Mutating a nanobody against an anti-sigma factor antagonist

Our target was an anti-sigma factor antagonist from Spirochaetota.

Target sequence, possibly one domain of the protein: MDNINIAKDVRPGCVLLTVTGAVSSYTYGEFESRVHGALKENHVVLDLSGVTAMSSSGLGVLISAYDEGLKYQRRLCILNPSESVRRAIELTGFSEMFTVIKSLDELD

Starting nanobody, numbered sequentially along the chain: EVQLVESGGGLVKPGGSLRLSCAASGFTFGILVMAWFRQAPGKEREFVSAIFSSGSTHYADSVKGRFTISRDNAKNSLYLQMNSLRAEDTAVYYCAALAPDPYSGRGEYRNVWGQGTLVTVSS

Backbone model:
């Protein structure tokens, strides 16, 4: 069965969520809750380097979270996405919308 | 199921304008984002513009300031106003949406694409 682990690190100016495991039809609800919750606190950085699979349900969370972040005037940044995450985003054609960074040093 | 039908393409001279329309039909509840893409002969399909359910918009750098995306939720329609057209804007323009997948498990989405409408910018 798919498992997900989401670690939270409150930093100056953002909340860092480190996601490990699969973002699937079984786990996307937890992913959604944690991402939207963090966006209510601050700008959010999602470290997706440990994501082993990204389903269309997980992608839907990313898009809805990006949209919700705009309501709060808060950024959603994707840090060091795994190959699975990169492929999922690229296949939709919406990759240009997301801010993808390779290290936290890229934040303003 | 969601269906998308584009219209409004045609032949226009450089510097001219066109307005593309995309009618969405079927089960349109839960669409997260709608977008325009384009594909010129011999090239890969490329992103043009998107509009989110919130009304926020995003544009490719090549069209910023010249193209405006909008939608009318009451008519389930997406529009692209294209001004100051250039020869390099010649392409088949596609409407796309990220919509709930009615045949999958809970929480899944799929890209839905229209058939395309041809825009030719030529003297």
């Amino acid at each position: 069965m798919d498992n997900i682990n989401i670690a939270k690190d409150v930093r100056p100016g953002c909340v860092l969520l480190t996601v490990t495991g699969a973002v699937s039809s079984y786990t996307y609800g937890e992913f959604e809750s944690r991402v939207h919750g963090a966006l209510k606190e601050n700008h959010v950085v999602l470290d997706l380097s440990g994501v082993t699979a990204m389903s269309s349900s997980g992608l839907g969370v990313l898009i809805s979270a990006y949209d919700e972040g705009l309501k709060y005037q808060r950024r959603l940044c994707i840090l060091n996405p795994s190959e699975s995450v990169r492929r999922a985003i690229e296949l939709t054609g919406f990759s240009e919308m997301f801010t993808v960074i390779k290290s936290l040093d890229e934040l303003d | 199921e969601v269906q998308l039908v584009e219209s409004g393409g045609g032949l226009v001279k450089p510097g001219g304008s066109l307005r593309l329309s995309c009618a969405a039909s079927g089960f349109t509840f839960g669409i997260l984002v709608m977008a325009w893409f384009r594909q010129a002969p011999g090239k890969e399909r490329e992103f043009v513009s998107a509009i989110f359910s919130s009304g926020s918009t995003h544009y490719a750098d090549s069209v910023k300031g010249r193209f405006t995306i909008s939608r009318d939720n009451a008519k389930n329609s997406l529009y692209l106003q294209m001004n100051s057209l250039r020869a390099e804007d010649t392409a088949v323009y596609y409407c796309a949406a990220l919509a709930p997948d009615p045949y999958s498990g809970r929480g899944e989405y799929r890209n839905v694409w229209g058939q395309g409408t041809l825009v030719t910018v030529s003297s």

Every structure and outcome here came from prediction, and none was measured.

1. The first candidate put tyrosine in place of Leu32, a residue in the nanobody's CDR1 loop that rested against the target's Gly60 and Ile63. Predicted affinity fell far below that of the parent, meaning the best design so far, and leucine stayed. The complex could not be modelled reliably. Glycine lets a neighbor come very close to a helix, so there may have been no room for a ring.

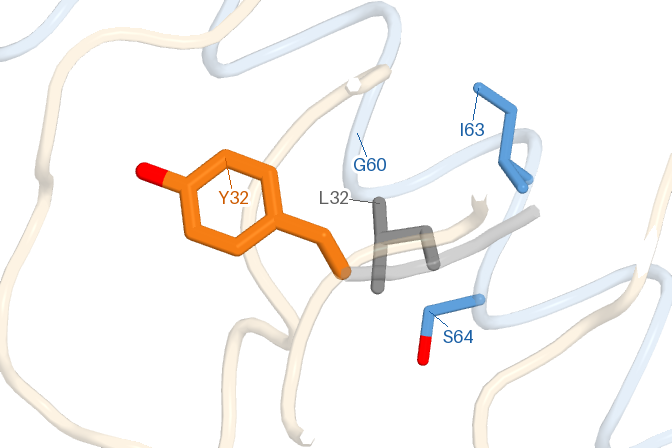
Tyrosine in place of Leu32, with the old side chain gray, the new one orange, and target residues Gly60, Ile63 and Ser64 blue. Throughout, dashed lines are the polar contacts of just the one model drawn; a bond that most other predictions lack is treated as absent in the text.

2. Next came two mutations, tyrosine in place of His58 in CDR2 and glutamine in place of Asn111 in CDR3. The histidine had touched target Met97, while the asparagine lay against target Thr92 and hydrogen-bonded to its backbone. The pair came out ahead in the prediction and became the parent. Gln111 kept the asparagine's contacts. Tyr58 kept Met97, reached target Tyr66 and bonded to the backbone of target Glu96, while binder Arg106 met target Tyr26. The tyrosine's longer reach may have helped, but neither mutation was tested alone.

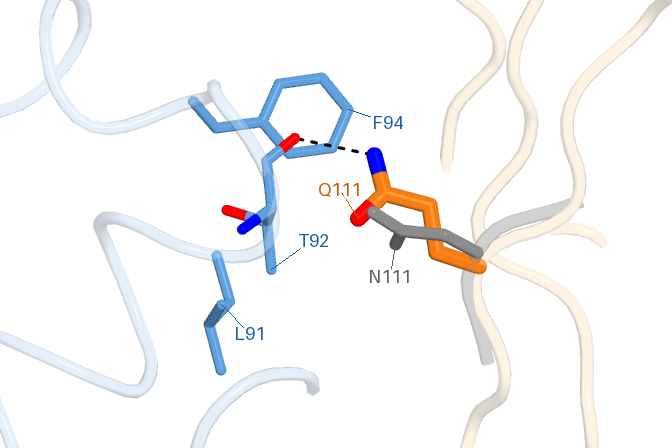
Glutamine in place of Asn111, beside target Leu91, Thr92 and Phe94.

3. This candidate had leucine in place of Phe52, whose ring in CDR2 lay across target Ile63, Tyr66, Asp67, Leu70 and Met97. It scored far below the parent and was dropped. Of those partners, leucine kept only Asp67 and Met97, suggesting that a smaller hydrophobic side chain could not cover so broad a patch.

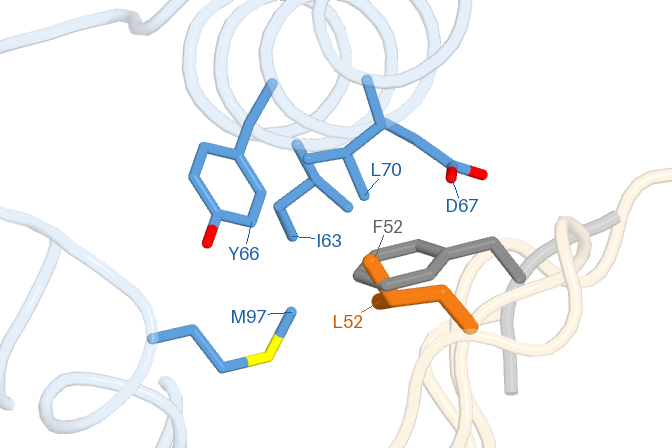
Leucine in place of Phe52, with target Ile63, Tyr66, Asp67, Leu70 and Met97.

4. The same ring, with the same neighbors, was exchanged again, with asparagine in place of Phe52. Predicted affinity fell steeply, and phenylalanine remained. No dependable binding arrangement emerged, but a short polar amide was presumably a poor match for this largely nonpolar surface.

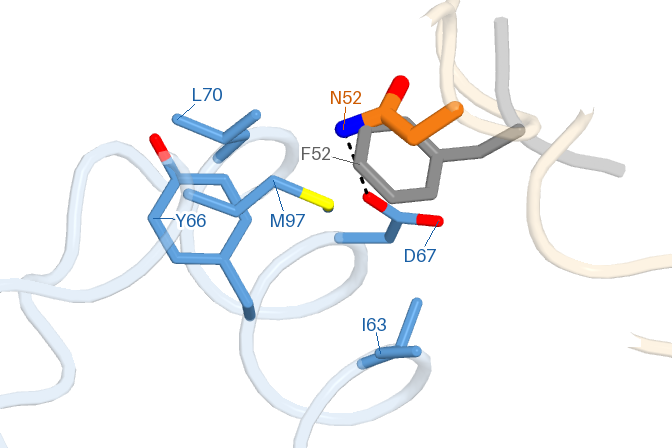
Asparagine in place of Phe52, with target Ile63, Tyr66, Asp67, Leu70 and Met97.

5. Back in CDR1, phenylalanine went in place of Leu32, over target Gly60 and Ile63. The candidate ranked much lower and was set aside. Its placement on the target was uncertain. Since phenylalanine fared like tyrosine, the likely trouble was the bulky ring rather than the hydroxyl.

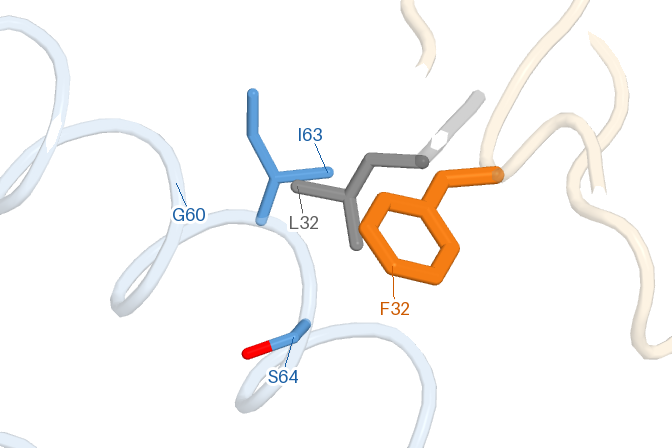
Phenylalanine in place of Leu32, near target Gly60, Ile63 and Ser64.

6. One position along came aspartate in place of Val33, which had touched target Ile63 and Phe94. This mutation was expected to hurt badly and was not kept. The prediction gave no trustworthy complex. Burying a charge between hydrophobic side chains would probably have stripped it of water with nothing to compensate.

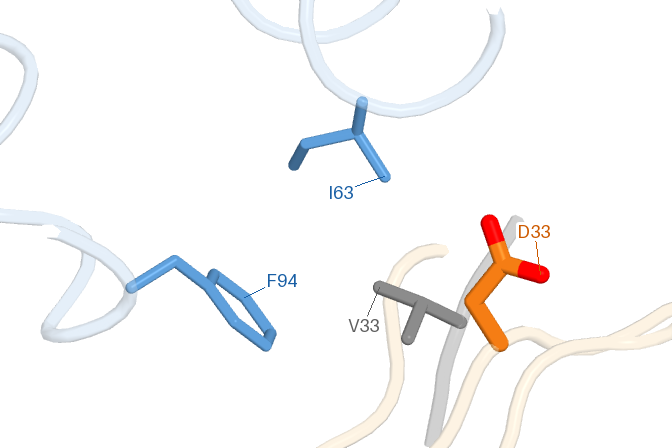
Aspartate in place of Val33, near target Ile63 and Phe94.

7. In CDR2, tyrosine went in place of the binder's Ser56, which had hydrogen-bonded to target Asp67. It came out behind in the prediction, so the parent stood. The ring leaned on target Leu70, but the bond to Asp67 was gone, and binder Phe47 lost touch with target Phe94 and Met97. The new packing apparently did not repay those losses.

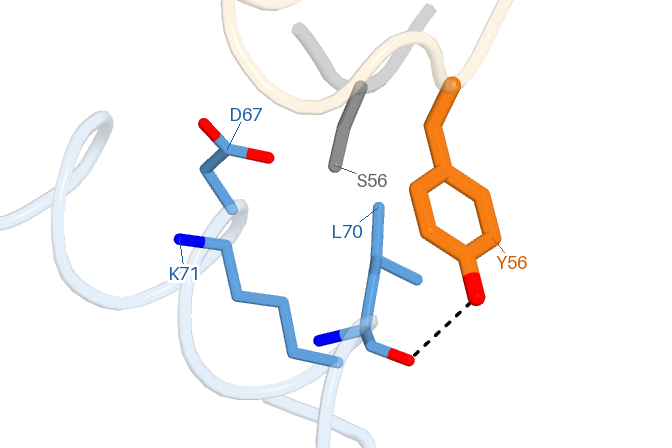
Tyrosine in place of binder Ser56, with target Asp67, Leu70 and Lys71.

8. This candidate combined tryptophan in place of Val33 with valine in place of Ala35. Both old residues had touched target Phe94, and Val33 also met target Ile63. It scored far below the parent, and neither mutation was kept. Trp33 held both partners and added target Met97, but Val35 made no stable contact, and binder Phe47 lost Phe94. Enlarging both side chains may have crowded the site, though the blame could not be assigned to either.

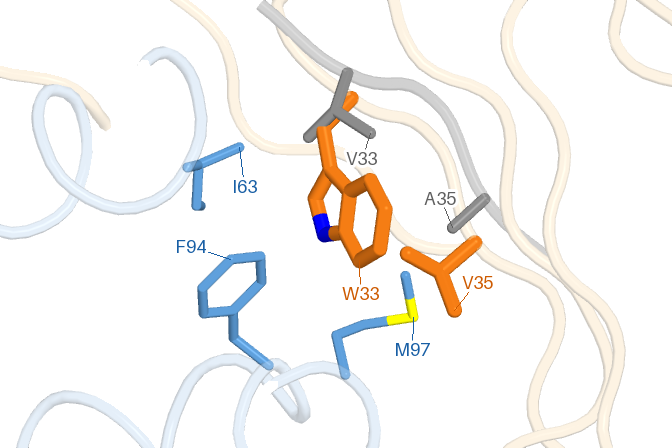
Tryptophan in place of Val33 and valine in place of Ala35, with target Ile63, Phe94 and Met97.

9. Another pair put phenylalanine in place of Tyr58 and leucine in place of Arg106. The tyrosine had touched target Tyr66 and Met97 and bonded to the Glu96 backbone, while the arginine, in CDR3, lay against target Ser25 and Tyr26. Predicted affinity was about level, and the parent was retained. Phe58 lacked the hydrogen bond but packed against Glu96 and Met97, and Leu106 kept only Ser25. Unless the mutations offset each other, neither the hydroxyl nor the charge seemed essential.

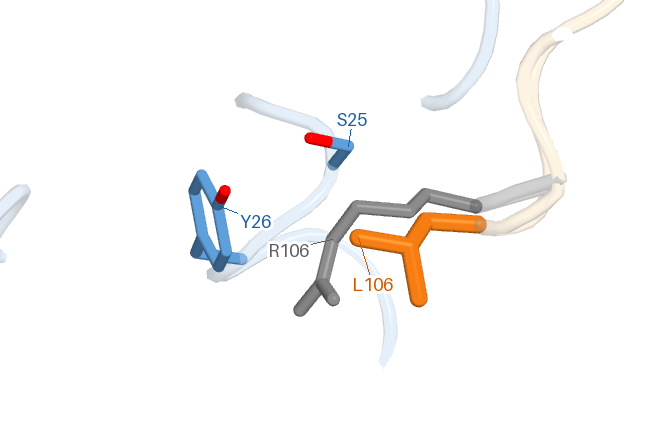
Leucine in place of Arg106, beside target Ser25 and Tyr26.

10. Then came asparagine in place of binder Ser56, the serine that bonded to target Asp67. Predicted affinity rose, and this became the parent. Asn56 hydrogen-bonded to both the side chain and the backbone of Asp67 and also touched target Leu70. Its amide seemed to supply polar bonding and packing together, where serine and tyrosine had each offered only one. That apparently outweighed the contacts lost by binder Phe47 and Arg106.

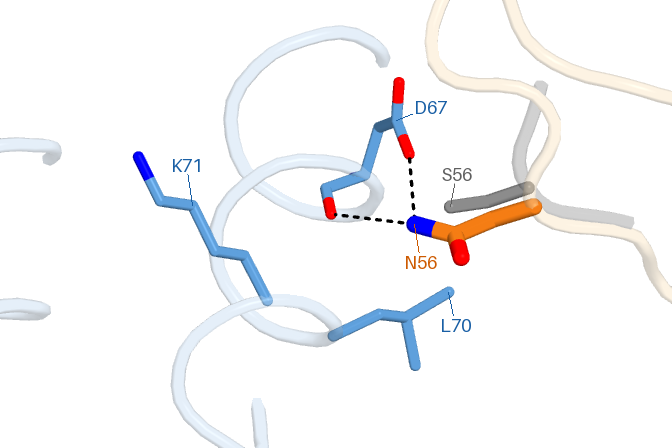
Asparagine in place of binder Ser56, with target Asp67, Leu70 and Lys71.

11. Nearby in CDR2, glutamate went in place of Ser54, another hydrogen-bond partner of target Asp67. The candidate ranked far lower and was discarded. It could not be placed on the target with any certainty. The likely cause was trading a small hydrogen-bond donor for a negative charge right beside the aspartate.

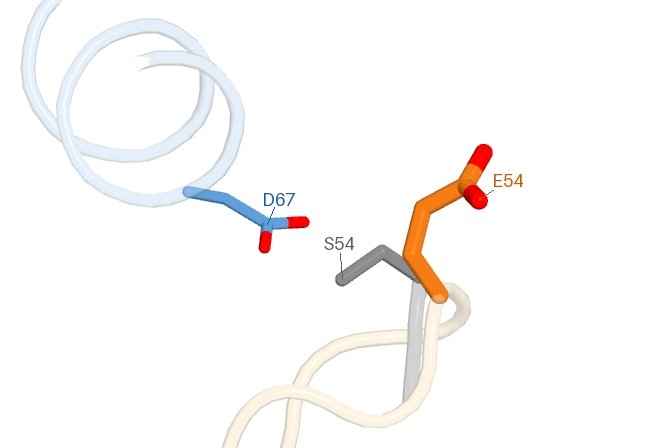
Glutamate in place of Ser54, laid onto the parent's pose beside target Asp67.

12. This candidate carried isoleucine in place of Phe52, which in the current parent touched target Ile63, Tyr66, Asp67 and Met97. It came out far behind in the prediction, and the ring stayed. Like leucine, isoleucine reached only Asp67 and Met97, and binder Tyr58 also lost its bond to target Glu96. The position seemed to need a broad, flat face as well as hydrophobicity.

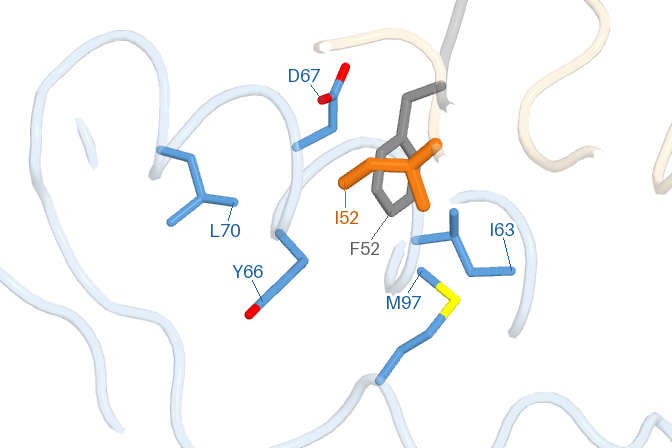
Isoleucine in place of Phe52, with target Ile63, Tyr66, Asp67, Leu70 and Met97.

13. In CDR3, phenylalanine went in place of Leu98, which only grazed target Ile63. The mutation was expected to help and was carried forward. Phe98 settled against both Leu59 and Ile63 on the target helix, probably filling hydrophobic space that leucine had left open.

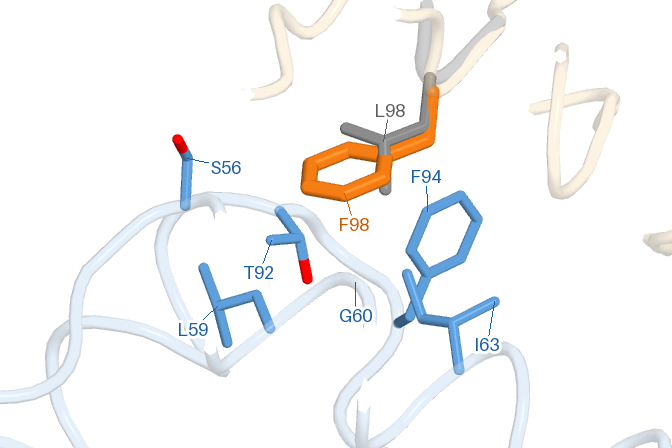
Phenylalanine in place of Leu98, among target Ser56, Leu59, Gly60, Ile63, Thr92 and Phe94.

14. Next was tyrosine in place of Val33, which still sat against target Ile63 and Phe94. This candidate scored above the parent and replaced it. Tyr33 kept the same partners, but Phe94 now met binder Ala50, Phe52 and Tyr58 and left binder Ala35 and Phe37. The gain may have come from reseating Phe94 against CDR2. Size alone was evidently no barrier at position 33, at least with Ala35 and Phe98 present in the binder.

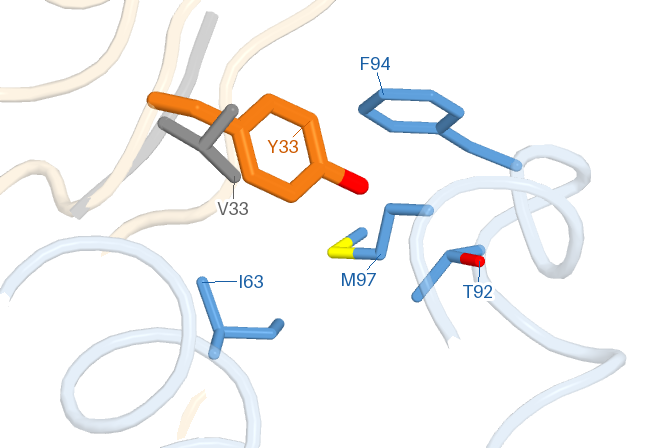
Tyrosine in place of Val33, with target Ile63, Thr92, Phe94 and Met97.

15. Threonine then went in place of Asn56, which bonded to the side chain and backbone of target Asp67 and touched target Leu70. Predicted affinity fell sharply, so asparagine was kept. Threonine held on to Leu70 but made neither bond, and binder Tyr109 lost its packing against target Ser56. As with tyrosine at this position, touching Leu70 seemed no substitute for bonding to Asp67.

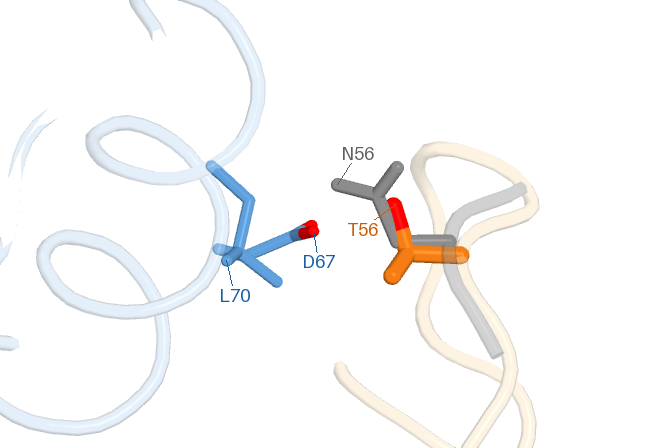
Threonine in place of Asn56, beside target Asp67 and Leu70.

16. This candidate paired glutamine in place of Leu32 with aspartate in place of Glu108. The leucine had covered target Gly60 and Ile63. The glutamate, in CDR3, had touched target Ser25 and bonded to the backbones of target Ser56 and Ser57 and to that Ser56's hydroxyl. The pair ranked much lower and was dropped. Gln32 only brushed target Gly60 and Ser64, and Asp108 was left bonding to Ser57. Lost hydrophobic packing, the shorter acid's reach, or both could have been responsible.

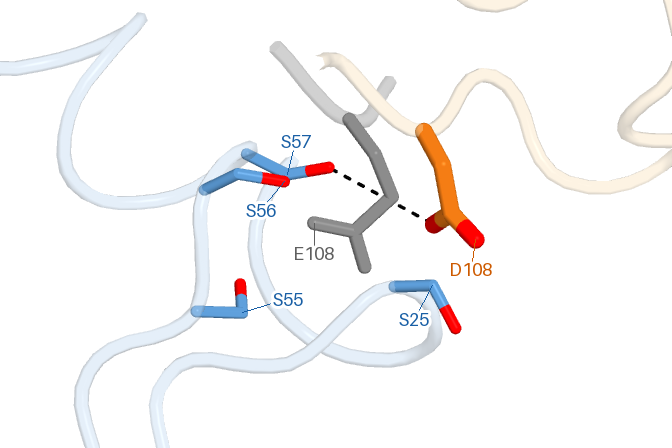
Aspartate in place of Glu108, with target Ser25, Ser55, Ser56 and Ser57.

17. Asparagine in place of Phe52 came up again, now in a parent where the ring touched target Phe94 as well as Ile63, Tyr66, Asp67 and Met97. It scored far below that parent and was not adopted. Once more there was no reliable model of the complex, suggesting that the intervening mutations had not made the ring dispensable.

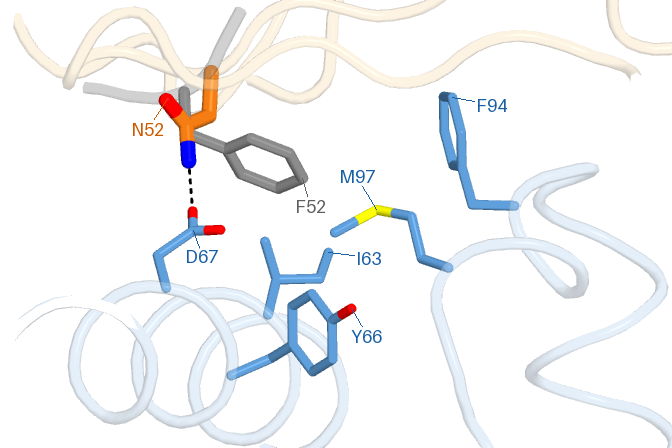
Asparagine in place of Phe52, with target Ile63, Tyr66, Asp67, Phe94 and Met97.

18. In CDR3, aspartate went in place of Ser104, which had no lasting contact with the target. The candidate ranked about even with the parent, which was retained. Aspartate found no steady partner either, so its charge probably stayed in solvent.

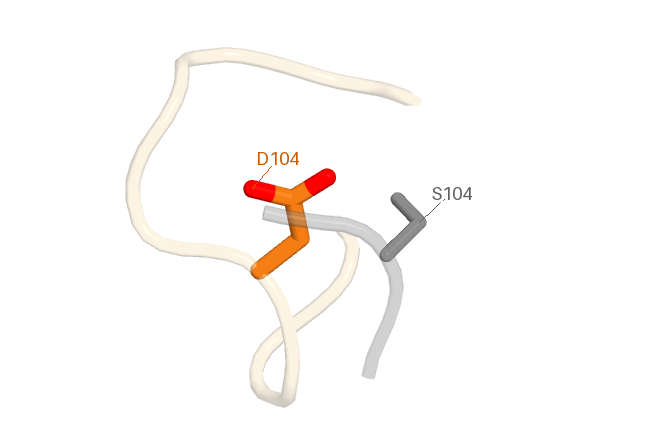
Aspartate in place of Ser104, with no target residue close enough to draw.

The best design overall was candidate 14: EVQLVESGGGLVKPGGSLRLSCAASGFTFGILYMAWFRQAPGKEREFVSAIFSSGNTYYADSVKGRFTISRDNAKNSLYLQMNSLRAEDTAVYYCAAFAPDPYSGRGEYRQVWGQGTLVTVSS

It carried tyrosine in place of Val33, asparagine in place of Ser56, tyrosine in place of His58, phenylalanine in place of Leu98 and glutamine in place of Asn111. It ranked far above the starting nanobody, and its interface was predicted with confidence.

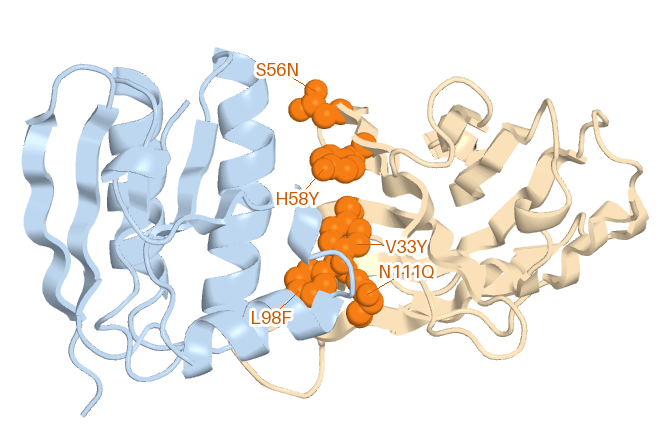
The whole final complex, with the target pale blue, the binder pale orange, and side chains that differ from the start as orange spheres.

So what did this target want from a binder? At the center, the predictions favored aromatic side chains over the hydrophobic surface around target Ile63, Phe94 and Met97. Binder Phe52 outranked every replacement tried, and Tyr33 and Phe98 each raised predicted affinity. Binder position 58 appeared to accept tyrosine or phenylalanine, while position 32, close against target Gly60, did best as leucine.

Around that center, the predictions favored polar side chains with suitable reach, particularly binder Ser54 and Asn56 bonding to target Asp67. The best design also had Glu108 bonding to target Ser56 and Ser57, and Gln111 to the backbone of target Thr92, though neither position was tested alone. Binder positions 104 and 106 looked more forgiving.

The predictions argued against rings at binder position 32, anything smaller and nonaromatic at 52, acids at 33 or 54, and side chains at 56 that gave up bonding to target Asp67. They also disfavored two pairings in the binder, Trp33 with Val35 and Gln32 with Asp108. Added bulk was favored where it seemed to fit against the target's hydrophobic surface while leaving the surrounding hydrogen bonds intact.